# Substitutions in a minibinder against a DUF3820 family protein

The target was a DUF3820 family protein from Gammaproteobacteria.

Target sequence: MYTKEHLLQLVQMTMPFGKYQGKRICDIPEEYLLWMQKKGFPQGRLGDLLAMMLEIRIHGVEDVLLPLKKAYPAKLIQPAAKGTH

Starting minibinder: SYEDIEELLEAMKRLRRRIRRQARREGGEIARELREAYRDLGEQIEEVERLIREWKERGETDVATLLTIVVFKHLAFLARFQRLLRRARRLRAQ

Modelled complex:
């Protein structure tokens, strides 16, 4: 279902729109993810990542991401996709 | 660092002990599936131990890749364990 690439994207990929635009998917709070689930997650990769992150938070296992967050701290991860200059 | 990976490995061993304890508390299909998860996680712990030894012997410095593999394995078993716990709670509530 989910791959190692999806796991890395949780700590690297940023939200492309909305209240948390520019925040890493792993940093989006549970209550916002619940709200998005109620409205329906986007289709595709982004929706899969949001659903995965909500599952992690609902199960109370988000601490498993701490070593990855240490390896890829937020200030080291630059959203290269938005570097249009 | 290898230190972070070894801490995760210890957390996987702790999870394995939790799975065994829960399997002793459950019956039927839930207990069987918990015992399967216990065996499967043991195999993954051995594989992680082998990978750590191999990477250290090669002088490998790409620790982030190995860390990602170990986090993925750990998360997979946490999710599997939590699903079984939820099923057990539903059966008891009925």

All structures and binding effects described here, however believable, were computed rather than measured.

## 1. F72->L

The first candidate, F72->L in binder helix 3, was predicted to be harmless. The phenylalanine had rested against target T3, K4 and L7, while the leucine could not be placed reliably. A smaller hydrophobic side chain may have sufficed, but it offered no gain, so the starting design remained the parent.

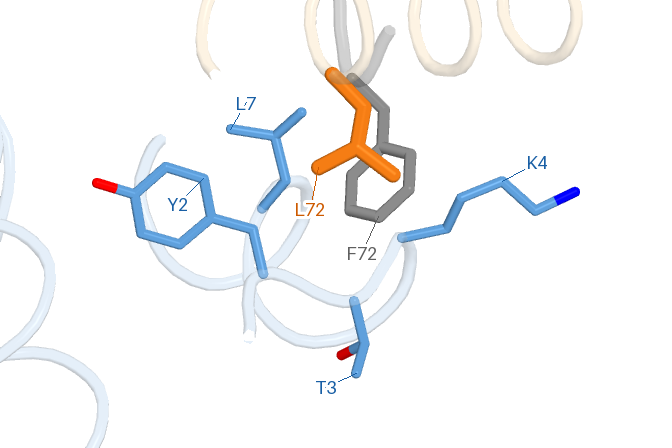
F72->L, with the old side chain in gray, the new one in orange, and target Y2, T3, K4 and L7 in blue. Only one of the repeated predictions is pictured each time, with dashes for its possible hydrogen bonds; the text goes by what most predictions agree on, which may be fewer bonds.

## 2. T68->F and V71->E

With T68->F and V71->E together in helix 3, predicted affinity fell. T68 had touched target L8, and V71 had met target L7 and V64; the candidate's pose was uncertain. Burying a carboxylate among those hydrocarbons was a plausible cost, though the bulky phenylalanine could also have been responsible.

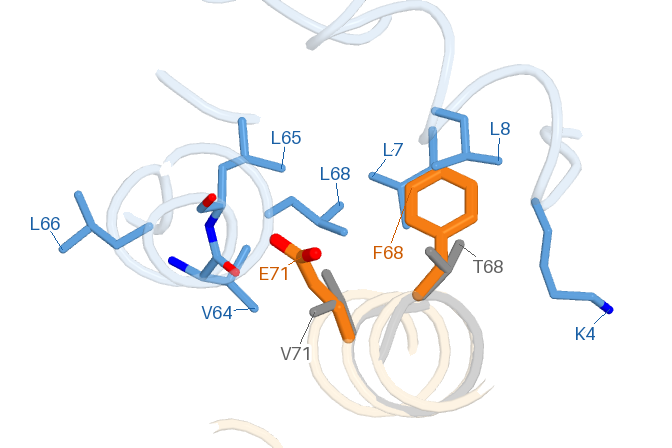
T68->F and V71->E laid onto the parent's pose, near target L7, L8, V64 and L68.

## 3. T68->P

T68->P underperformed in silico. No dependable model showed what became of the contact with target L8. Proline lacks a backbone NH and may have distorted helix 3, which supplied most of the interface.

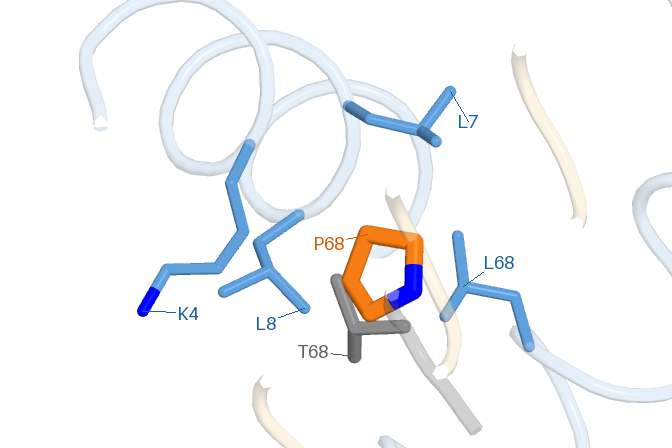
T68->P beside target K4, L7, L8 and L68.

## 4. I69->L

Predicted affinity held steady with I69->L. Both isomers merely grazed target K4 from helix 3, so their branching probably mattered little. The parent kept its isoleucine.

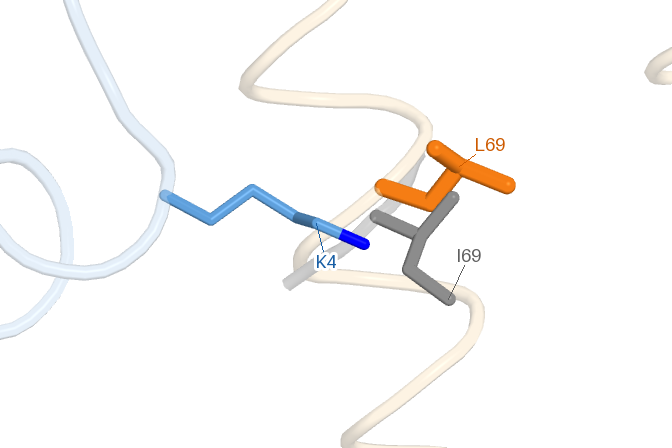
I69->L next to target K4.

## 5. L67->M and R86->H

Pairing L67->M with R86->H gave a candidate inferior by the score. On helix 3, L67 had nestled against target P67 and L68, and R86 had hydrogen-bonded to target H59. Neither replacement had a well-defined position. Methionine's flexibility or histidine's shorter reach might have hurt, but their effects could not be separated.

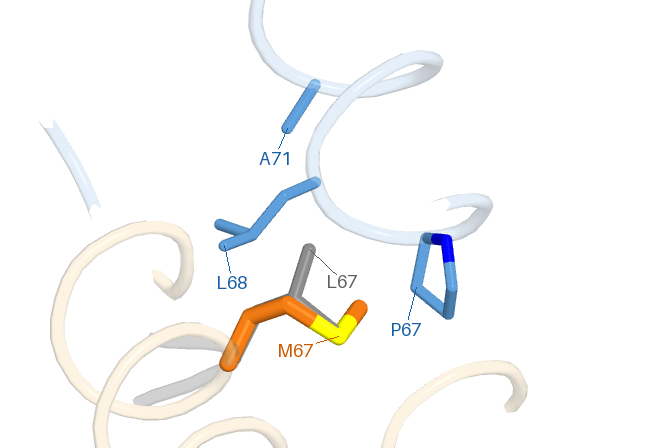
L67->M with target P67, L68 and A71.

## 6. L67->R

L67->R was predicted to be harmful. The arginine's placement was unclear, but the patch formed by target P67 and L68 was nonpolar and presumably suited leucine better than a charged group that needs water or a polar partner.

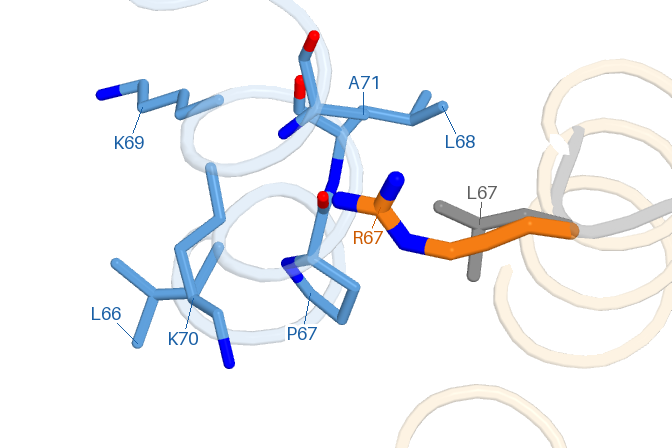
L67->R superimposed on the parent's pose, near target P67, L68, K69 and K70.

## 7. D4->W and L67->W

The candidate combining D4->W and L67->W underperformed the parent in silico. D4, in helix 1, had formed a salt bridge with target K70, which tryptophan could not reproduce. The indole at position 67 may also have crowded target P67 and L68. With a doubtful pose and simultaneous substitutions, the cause stayed open.

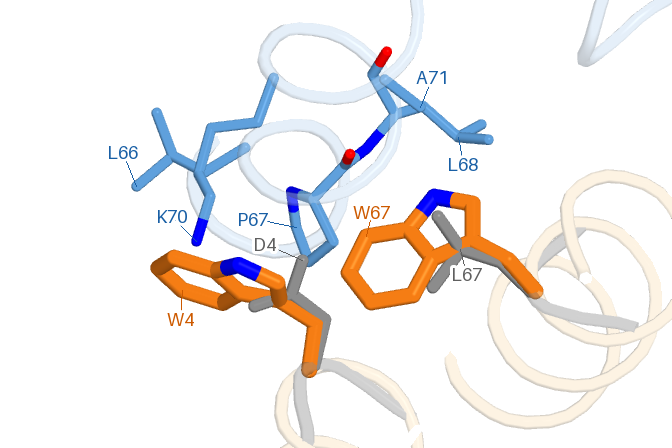
D4->W and L67->W overlaid on the parent's pose, beside target P67, L68, K70 and A71.

## 8. D4->P

Predicted affinity dropped with D4->P. The substitution removed the charge that had paired with target K70, and the complex could not be modelled with confidence. Both unfavorable candidates at this position lacked the aspartate, suggesting a useful salt bridge, although proline could also have disturbed helix 1.

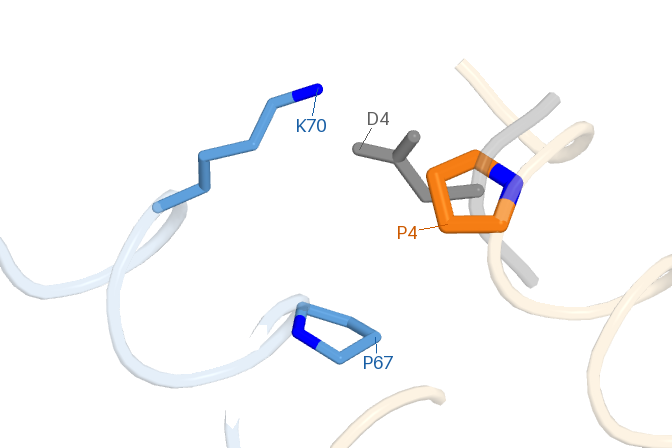
D4->P near target P67 and K70.

## 9. Q82->K

Q82->K, in helix 3, was level with the parent by the score and was not retained. Glutamine had leaned on target H59. Lysine's long aliphatic stem might have done likewise, but its position was too uncertain to tell.

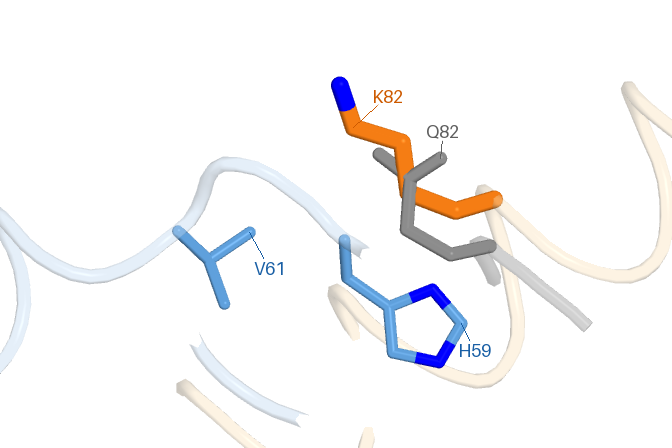
Q82->K alongside target H59 and V61.

## 10. H74->Y

With H74->Y, predicted affinity rose sharply, and this candidate became the parent. Both rings lay against target V64 from helix 3, and a hydrogen bond appeared elsewhere, between the backbone of binder A64 and target Y72. The larger ring may have covered the valine better or adjusted the helix's seating, though the contacts only partly explained so large a gain.

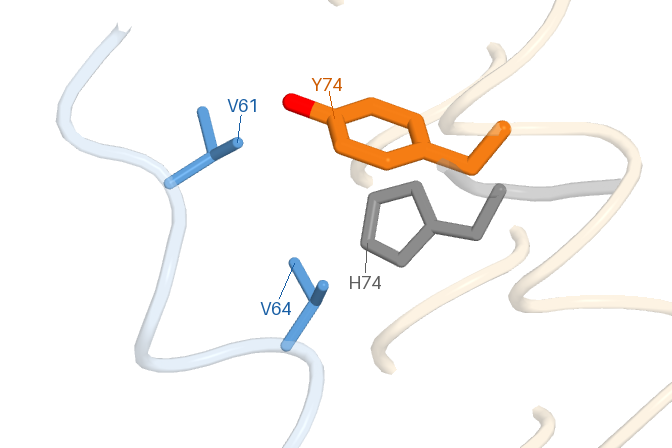
H74->Y with target V61 and V64.

## 11. L75->F

L75->F was predicted to be severely harmful. Leucine had fitted against target I56 and V64 near the middle of the interface, whereas the candidate had no reliable binding geometry. Since both residues are hydrophobic, shape was the likely problem: a rigid ring may not have fitted there.

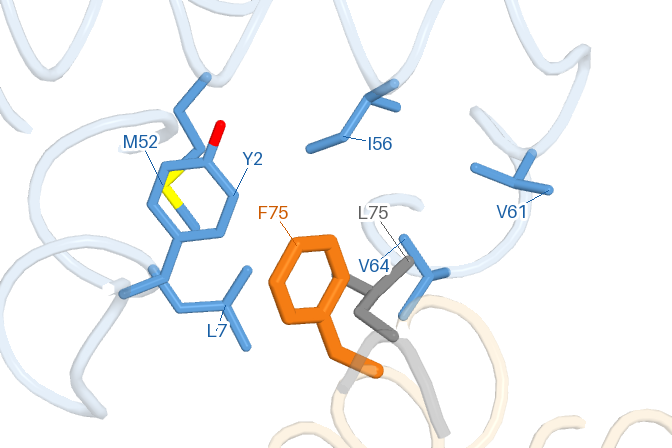
L75->F among target L7, M52, I56, V61 and V64.

## 12. A79->L

A79->L outperformed the parent in silico and was carried forward. Alanine had made no consistent contact, while leucine reached from helix 3 to target E55 and H59, probably filling unused space. Binder R83 also gained a salt bridge to target E55, and binder F72 regained contact with target L7. These changes apparently outweighed losing the A64 hydrogen bond and a contact between binder L8 and target V64.

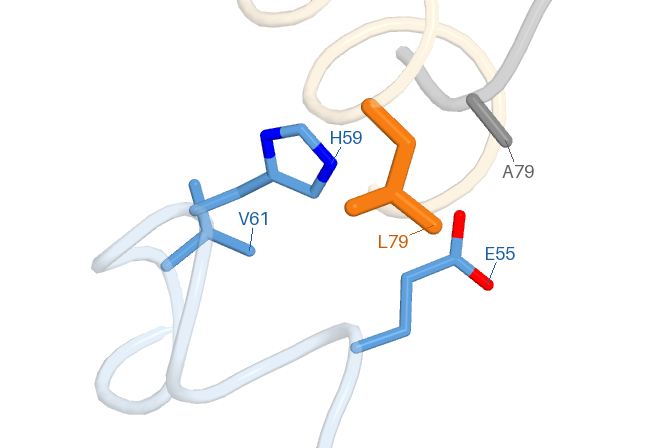
A79->L beside target E55, H59 and V61.

## 13. L8->W

Predicted affinity fell steeply with L8->W in binder helix 1. Leucine had no persistent target contact in this parent, and tryptophan reached target V64 and P67. However, binder D4 lost its salt bridge to target K70, and binder L67 and V71 parted from target L68 and L7, respectively. The indole seemed to act as a wedge, gaining contacts at the expense of established ones.

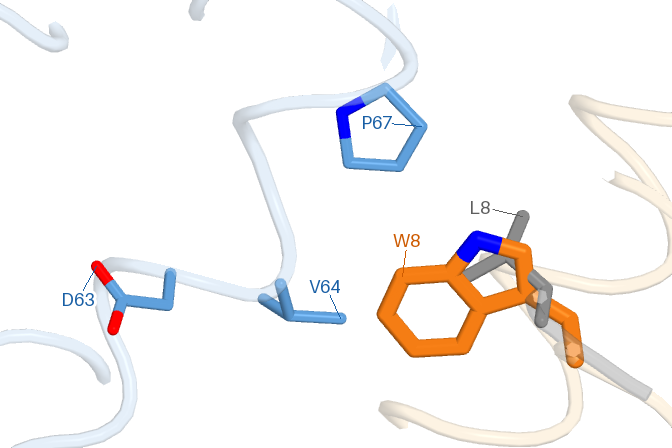
Binder L8->W near target D63, V64 and P67.

## 14. T68->Y and R83->T

The candidate carrying T68->Y and R83->T was far inferior by the score. Position 68 exchanged target L8 for target K4, L68 and Y72, and the A64 hydrogen bond returned. Farther along helix 3, T83 only brushed target H59, the salt bridge to target E55 vanished, and binder L79 lost E55 too. The tyrosine may have shifted the helix, but neither substitution was tested alone.

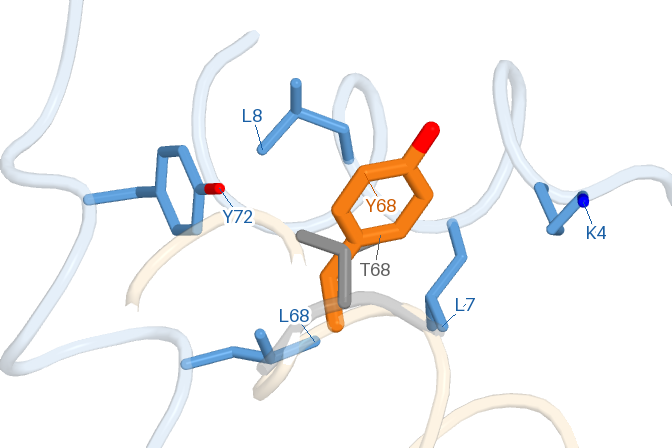
T68->Y with target K4, L7, L8, L68 and Y72.

## 15. L78->S

L78->S was predicted to be harmless, leaving the parent unchanged. Leucine had touched target V61 and V64, whereas serine kept only V61. Its neighbor on helix 3, L79, picked up a contact with V61, which perhaps compensated.

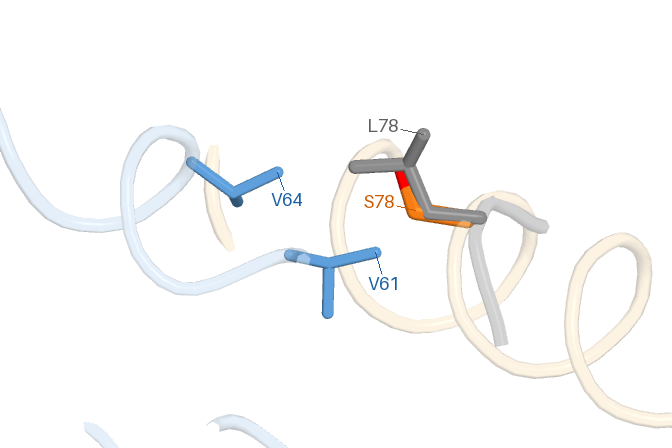
L78->S next to target V61 and V64.

## 16. R83->E

R83->E matched the parent in silico and was not adopted. The salt bridge to target E55 gave way to a glancing contact with target H59. Tolerance of a charge reversal implied that the bridge contributed little, making T68->Y the likelier source of the loss in candidate 14.

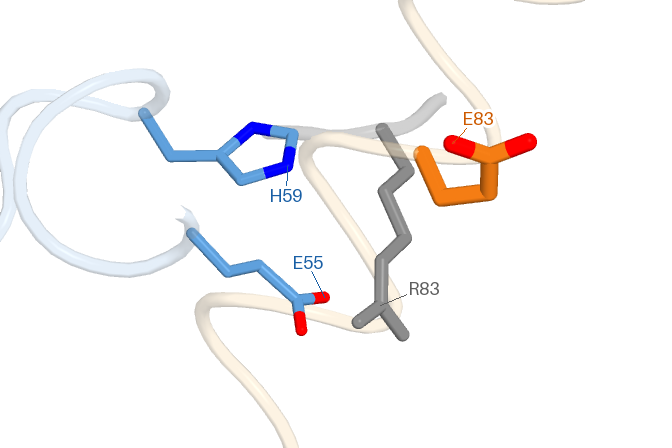
R83->E near target E55 and H59.

## 17. Y74->H and A76->M

Together, Y74->H and A76->M were superior by the score, and both were kept. The restored histidine still met target V64. Where alanine had lacked a stable contact, methionine reached target Y2, as binder L79 now did too. Flexible methionine packs well against aromatic rings and plausibly drove the gain, given tyrosine's earlier advantage at position 74, but no candidate isolated it.

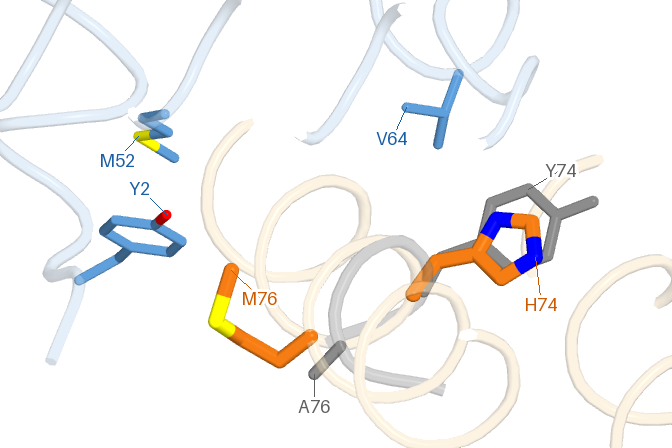
Y74->H and A76->M with target Y2, M52 and V64.

## The best design and what the target favored

Candidate 17 was best overall, with predicted affinity far above that of the starting design. Since position 74 had reverted, it differed from the start only by A76->M and A79->L.

Final sequence: SYEDIEELLEAMKRLRRRIRRQARREGGEIARELREAYRDLGEQIEEVERLIREWKERGETDVATLLTIVVFKHLMFLLRFQRLLRRARRLRAQ

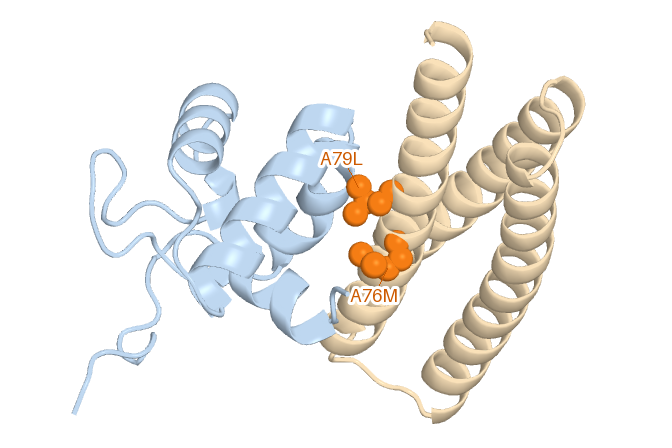
The final complex, with the target in pale blue, the binder in pale orange, and the side chains from A76->M and A79->L as orange spheres.

The predictions favored a helix presenting a closely fitted hydrophobic face. Its core was aliphatic: binder L67 against target P67 and L68, V71 against target L7, and L75 against target I56 and V64. A small threonine at binder position 68 suited target L8, and either phenylalanine or leucine served at 72. A ring at 74 covered target V64, with tyrosine preferred in the only direct comparison. The best design extended this face with longer nonpolar side chains at 76 and 79, toward target Y2 and E55, and kept the acidic D4 opposite target K70.

Binder positions 69, 78 and 82 tolerated the substitutions tried, and 83 accepted a charge reversal. The predictions disfavored candidates with helical prolines, charges at 67 or 71, or bulky aromatics at 4, 8, 67, 68 or 75, although several of these were tested only in pairs. Added bulk fared best where an alanine on the binding helix could grow toward the target while leaving the core contacts largely intact.